The binder covers a patch of a TusA family sulfurtransferase from Chlorobium, made up of one face of a helix, the strands beside it and nearby loops. Nonpolar side chains lie across the middle of this surface, with acidic and basic ones around them.

Target sequence: MKTLRRLFLANHDIAYTLDVQGISCPANAVRVKAAVGELKDGELLEVLVDEGEAVLRVARTLKDSGYRIVKVEPREQGLSVIVSKK

Starting design, a 91-residue minibinder: QLKLSSSADAKALRKLRRVITRAALEAFVKGDKFDKSFIKSLYKDFGIGDVFSEDDLKKFFKAFKNGTDEEAGAEFRKLEEKFAEYLAAQQ

The two are predicted to dock like this:
């Protein structure tokens, strides 16, 4: 109960997690674009991505493709970027 | 090419990447005011005024917002290179 409530307060239901850490540009963004294309209305994608140029490229790709970045959370290594369809 | 001579320098560069990245993403998500107030807040968080001018940061944020993927990437790498040079000069 407490864990589920915490999940709702922090994020919507995450349908998928895609890990592109260690993958250089532009291949990381290509994978992200393919993954968001599979999202249904109301679903969230979590993208795990390196800080720096990688996440900046991914973010621009998402915005240019019309997807919304809901949240960005730091991790011990890299970032978690939460994405919705709109 | 980056010249990192120590573990401390590598850690400092990772911190720079984190600071700049999060600032850019936050502004991008919120609808993107990269004004002087925003740039000044970065100086407080990292002490980057000894390394970067306001023009250095403005060029990056302008390219990030309005440039091509290649331009935005190139401007970010310029910041990394300038910081790496600063770290090397501190030896």
């Amino acid at each position: 109960m407490k864990t589920l409530r915490r999940l709702f307060l922090a994020n919507h239901d995450i349908a998928y997690t895609l890990d592109v850490q260690g993958i250089s540009c532009p291949a990381n963004a290509v994978r992200v674009k393919a993954a968001v294309g599979e999202l249904k209305d109301g679903e969230l994608l979590e993208v795990l991505v390196d800080e720096g140029e990688a996440v900046l490229r991914v973010a621009r790709t998402l915005k240019d493709s019309g997807y919304r970045i809901v949240k960005v959370e730091p991790r011990e290594q890299g970032l978690s970027v939460i994405v919705s369809k709109k | 090419q980056l010249k990192l001579s120590s573990s401390a320098d590598a850690k400092a560069l990772r911190k720079l990447r984190r600071v700049i990245t999060r600032a850019a993403l936050e502004a991008f998500v919120k609808g993107d005011k990269f004004d002087k107030s925003f740039i000044k807040s970065l100086y407080k968080d990292f002490g980057i005024g000894d390394v970067f001018s306001e023009d250095d940061l403005k060029k990056f944020f302008k390219a990030f917002k309005n440039g091509t993927d290649e331009e935005a990437g190139a401007e970010f790498r310029k910041l990394e290179e300038k910081f790496a040079e600063y770290l090397a000069a501190q030896q």

The structures here are predicted, and every verdict on binding is computed from their interfaces, not measured.

At the start, the binder's first helix runs past the target's E51, G52, V55 and L56 toward K63 and I69. Its third and fourth helices and the loop between them gather around the target's E53, L56, R57 and R60. Each variant is made from the best design so far and compared with it. Substituted residues always belong to the binder, and the residues they touch belong to the target.

The first variant combines L25Y and F64V. L25, in the first helix, rests on the target's V55 and L56, while F64, in the third, lies against L56 and R60 and hydrogen-bonds to R60 through its backbone. According to the structural model, the pair sharply decreases binding. No reliable complex emerges. Tyrosine may be too large and polar for its nonpolar surroundings, or valine too short to cover L56.

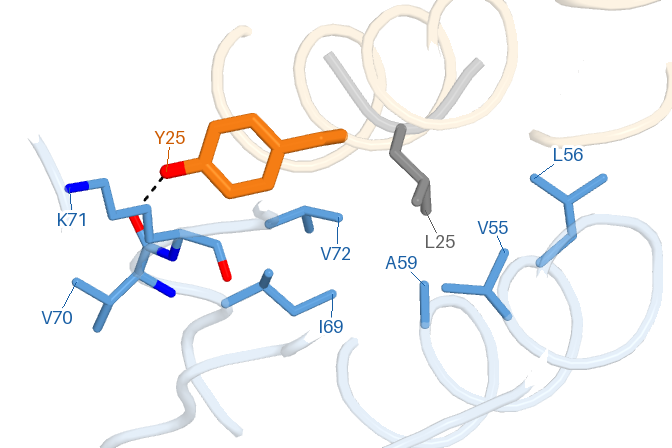
L25Y near target V55, L56, A59 and I69 to V72, with the old side chain gray, the new one orange and target residues blue. Dashes in these pictures mark polar contacts in a single prediction; the text follows the consensus of the predictions, so the two can differ.

F28N comes with A63L. The ring of F28 spreads over the target's A59, R60 and K63, whereas the binder's A63 only grazes R60. With these substitutions, predicted affinity falls steeply, and the binder's placement becomes uncertain. Long basic side chains offer hydrocarbon stems that a ring can cover better than a small amide, though crowding by the new leucine could also be responsible.

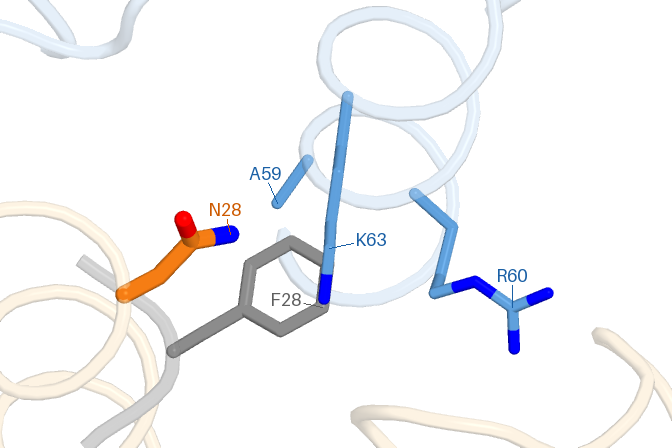
F28N beside target A59, R60 and K63.

T21F and L25Q alter neighboring turns of the first helix. Both original residues touch the target's V55 and L56, and T21 also hydrogen-bonds to the backbone of G52. The result is likely a far poorer binder, for which the model finds no convincing pose. Phenylalanine cannot make threonine's side-chain hydrogen bond, and glutamine brings a polar group to a greasy surface, so either could be at fault.

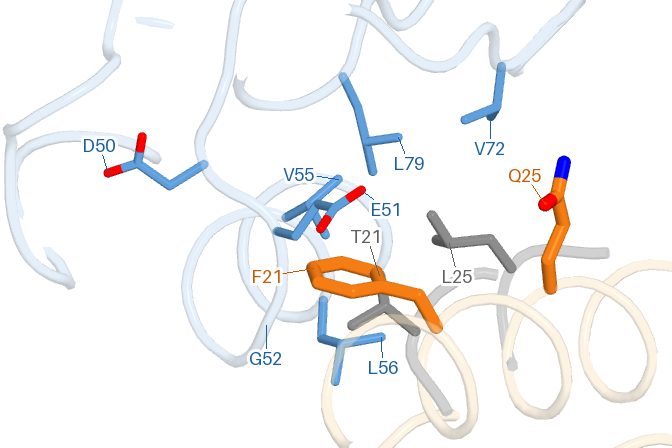
T21F and L25Q laid onto the earlier design's pose, near target E51, G52, V55 and L56.

T21S removes just a methyl group from the threonine that meets G52, V55 and L56. Against the target, it makes for a better predicted binder, and it is carried forward. Serine keeps the hydrogen bond and sits against G52 and L56. The binder's R17 now reaches G52 and its R18 bonds to the backbone of the target's R75, although its R22 loses a salt bridge to E51. The smaller side chain may let the helix settle more comfortably against the target's glycine.

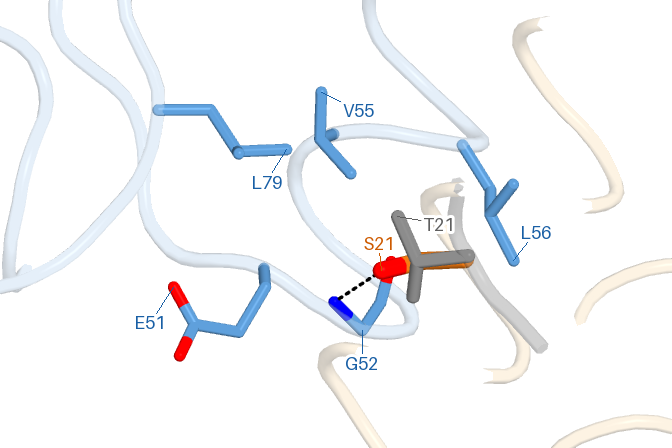
T21S among target E51, G52, V55, L56 and L79.

The next variant pairs F28T with F60L. F28 covers the target's A59, R60 and K63, with a backbone hydrogen bond to K63, and the binder's F60 touches L56 from the third helix. The computed call is a heavy loss, with no dependable pose. Removing both rings plausibly leaves too little nonpolar surface against the target helix.

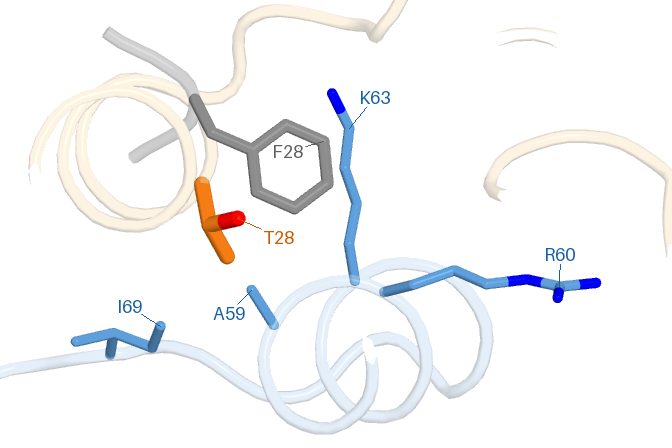
F28T with target A59, R60, K63 and I69.

G73K adds a long, positive side chain to the fourth helix, where glycine scarcely reaches the target's E53. According to the model, it greatly decreases binding. The lysine lies against E53 without forming a salt bridge. Meanwhile, the binder's R17 leaves G52, T68 loses its backbone bond to R60, and D69 no longer rests on R57. The added bulk seems to disturb the surrounding fit, with little return from the nearby opposite charge.

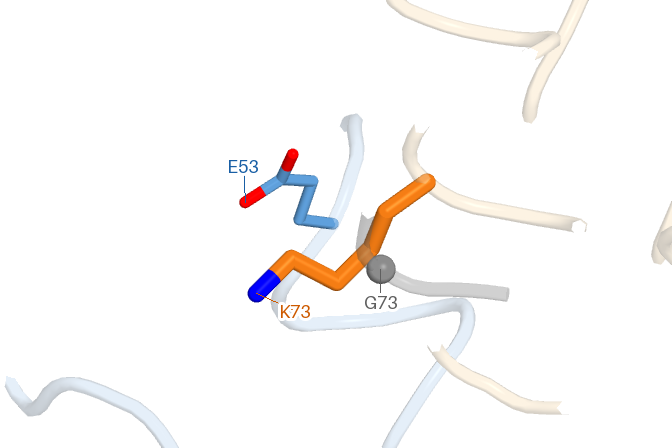
G73K next to target E53.

A24M is tried with R77L. A24, in the first helix, makes only glancing contact with the target's L56, and R77, in the fourth, forms a salt bridge with E53. Thus modified, the binder's expected affinity drops a long way, and no credible complex is found. Leucine cannot pair with an acid, and methionine may not fit in the space alanine occupies.

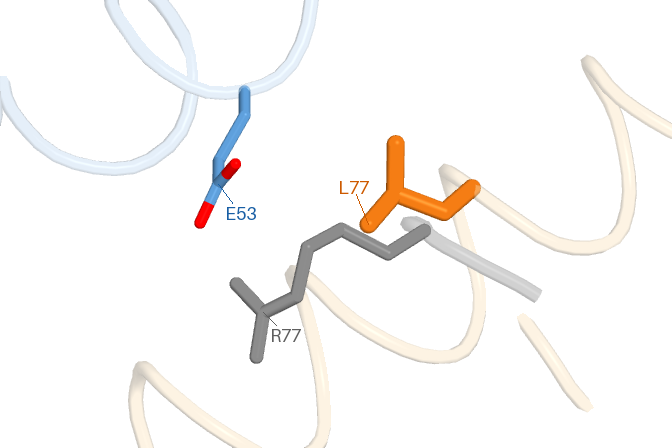
R77L beside target E53.

S21H and R77G replace the serine hydrogen-bonded to the target's G52 and the arginine paired with E53. This too is likely a much poorer binder, with no settled position on the target. Histidine may crowd the close approach to G52, while glycine gives up the charge pair and tends to loosen a helix.

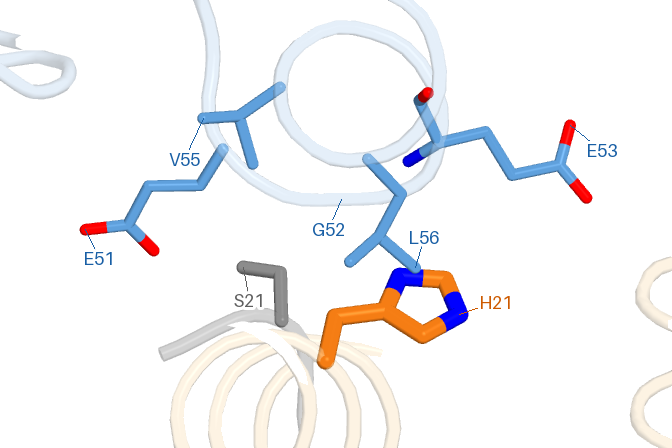
S21H near target E51, G52, E53, V55 and L56.

S21M accompanies F64V. The serine touches the target's G52 and L56, and the phenylalanine touches L56 and R60. Together the substitutions make for a far worse predicted binder, again without a trustworthy pose. Every larger residue tried at binder position 21 has fared badly, which suggests limited room, but each has come with another substitution, and F64V has also appeared in an earlier loss.

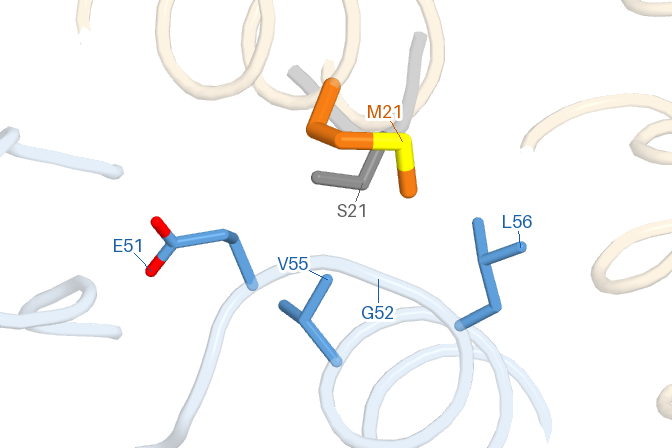
S21M with target E51, G52, V55 and L56.

In the variant R22K, F76Q, the original arginine leans on the target's P74, and the original ring, in the fourth helix, covers G52, E53 and L56. The predicted call is a large loss, and the model cannot place the binder with confidence. Since lysine preserves the charge, trading a broad nonpolar face for an amide is the likelier cause, though it is not tested alone.

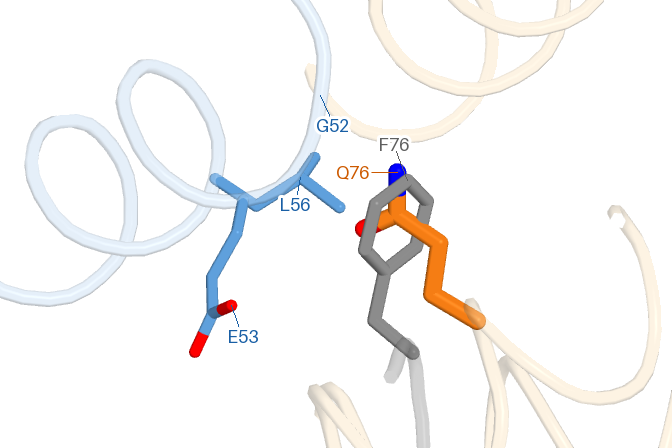
F76Q near target G52, E53 and L56.

F64L and K65A change adjacent residues of the third helix. F64 lies on the target's L56 and R60, while K65 hardly touches R60. According to the model, the pair increases binding, and this variant becomes the best design so far. Leucine keeps the L56 contact and the backbone bond to R60, but its side chain no longer lies along the arginine. A65 adds its own backbone bond to R60, as the binder's T68 and D69 lose their polar links to it. Leucine apparently supplies enough nonpolar bulk, and removing the lysine may ease repulsion near R60.

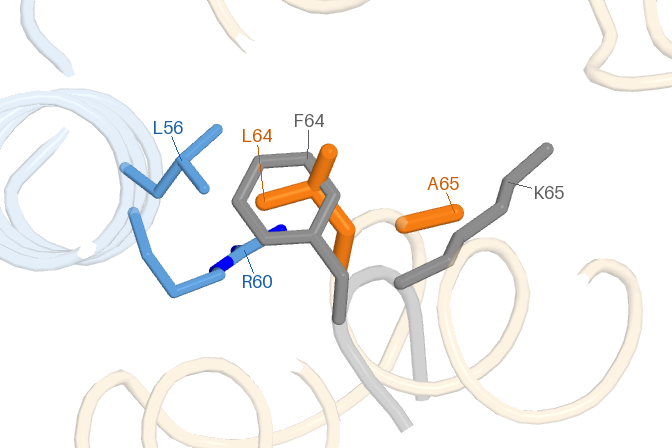
F64L and K65A with target L56 and R60.

G67D is combined with F76Y. G67, in the loop, hydrogen-bonds through its backbone to the target's R60, and F76 covers G52, E53 and L56. Computed affinity falls markedly, leaving no reliable pose. An aspartate might be attracted to R60, but the loop may need glycine's flexibility. Alternatively, the tyrosine hydroxyl may be hard to accommodate against the target.

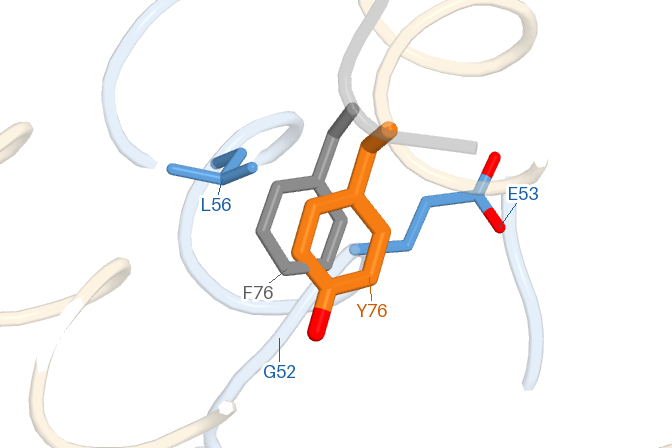
F76Y beside target G52, E53 and L56.

V29I is paired with L64F, which restores the original ring. V29 touches the target's strand at I69, V70 and K71, and L64 touches L56 and bonds to R60 through its backbone. The result is likely a better binder, and both substitutions are kept. Isoleucine meets the same strand residues, perhaps filling the space more fully. F64 again lies along R60, and the binder's T68, D69 and A72 regain contacts with that arginine as A65 loses its bond. Either substitution could account for the gain.

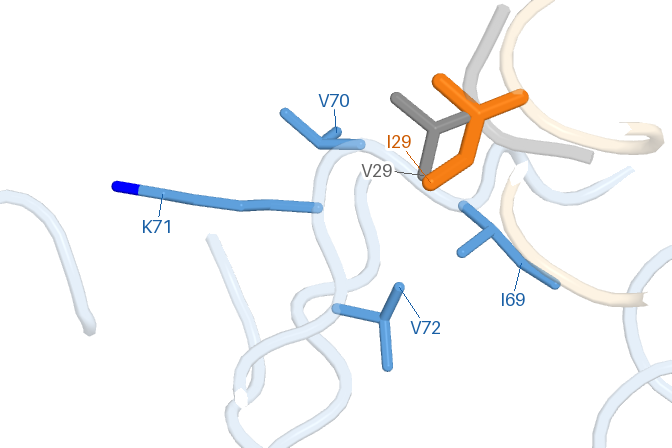
V29I against target I69, V70, K71 and V72.

R17K and R18Q act on the first helix. R17 touches the target's E51 and G52, while R18 forms a salt bridge with E51 and hydrogen-bonds to the backbone at R75 and G78. The pair makes for a much worse predicted binder. Lysine keeps its predecessor's contacts, and glutamine retains the backbone bonds and reaches L79, but the salt bridge is gone. That loss is a plausible cause, although the binder's L25 also slips off V81 and its I29 off V70.

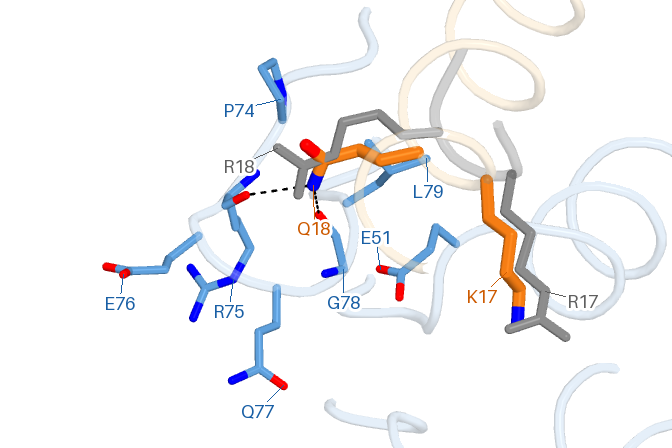
R18Q and R17K near target E51 and the stretch from P74 to L79.

D69A removes an acid from the fourth helix that forms salt bridges with the target's R57 and R60 but also sits near the negatively charged D64. The computed call is essentially no change, and the aspartate stays. Alanine still touches R57, and the binder's F28 regains contact with R60 while T68 and A72 lose theirs. Exposed salt bridges often contribute little, and relief of the repulsion from D64 may offset their loss.

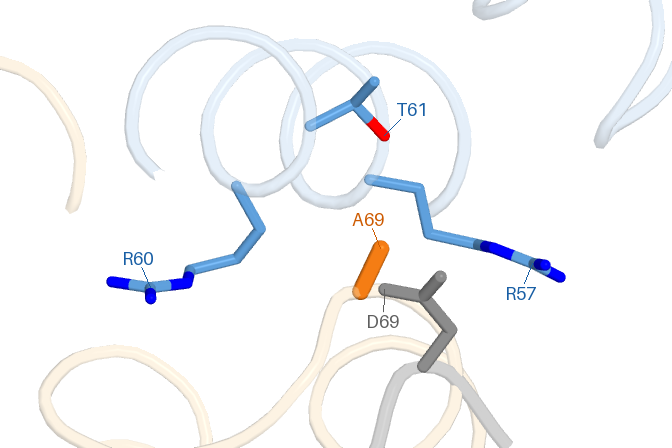
D69A with target R57, R60 and T61.

R17H and F28H put histidines in place of the arginine touching the target's E51 and G52 and the phenylalanine covering A59 and K63. According to the model, binding decreases greatly, and no convincing complex forms. Histidine is shorter than arginine and mostly uncharged, and it is more polar than phenylalanine, so it may be a poor stand-in at either site.

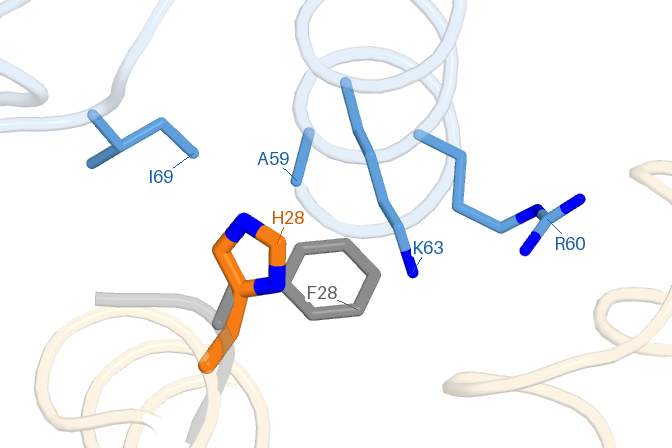
F28H near target A59, R60, K63 and I69.

The best design overall carries T21S, V29I and K65A, with phenylalanine back at position 64. Its interface is modelled with confidence, and it is predicted to bind far better than the starting design.

Final sequence: QLKLSSSADAKALRKLRRVISRAALEAFIKGDKFDKSFIKSLYKDFGIGDVFSEDDLKKFFKAFANGTDEEAGAEFRKLEEKFAEYLAAQQ

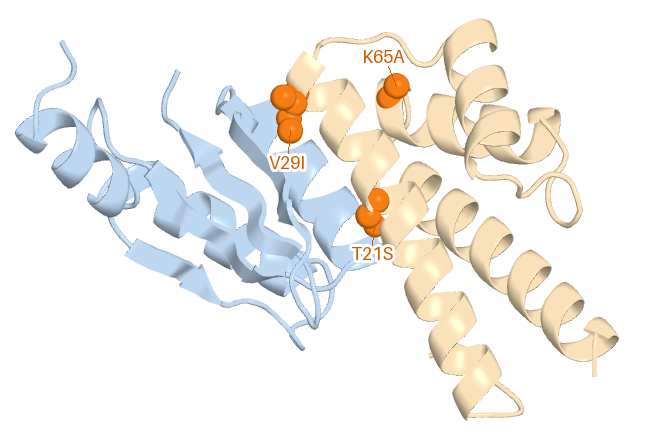
The whole final complex, with the target pale blue, the binder pale orange and side chains that differ from the start as orange spheres.

On this target, the predictions favor a nonpolar center with little added bulk. The binder's F60, F64 and F76 surround the target's L56, and F28 covers A59 and K63. L25 and I29 extend the cover over V55 and the adjoining strands. Position 64 accommodates leucine as well as phenylalanine, whereas variants with valine there, or with more polar residues at 25, 28 or 76, all fare badly, though always alongside a second substitution.

The clearest preferences, each tested alone, are serine over threonine at binder position 21, facing the target's G52, and glycine over lysine at 73. Large side chains at either position look best avoided. At the rim, the favored designs keep arginines at binder positions 18 and 77 to pair with the target's E51 and E53, and a glycine at 67 whose backbone meets R60. The acid at binder position 69 appears dispensable, so the predictions favor preserving the close fit ahead of collecting every possible charge pair.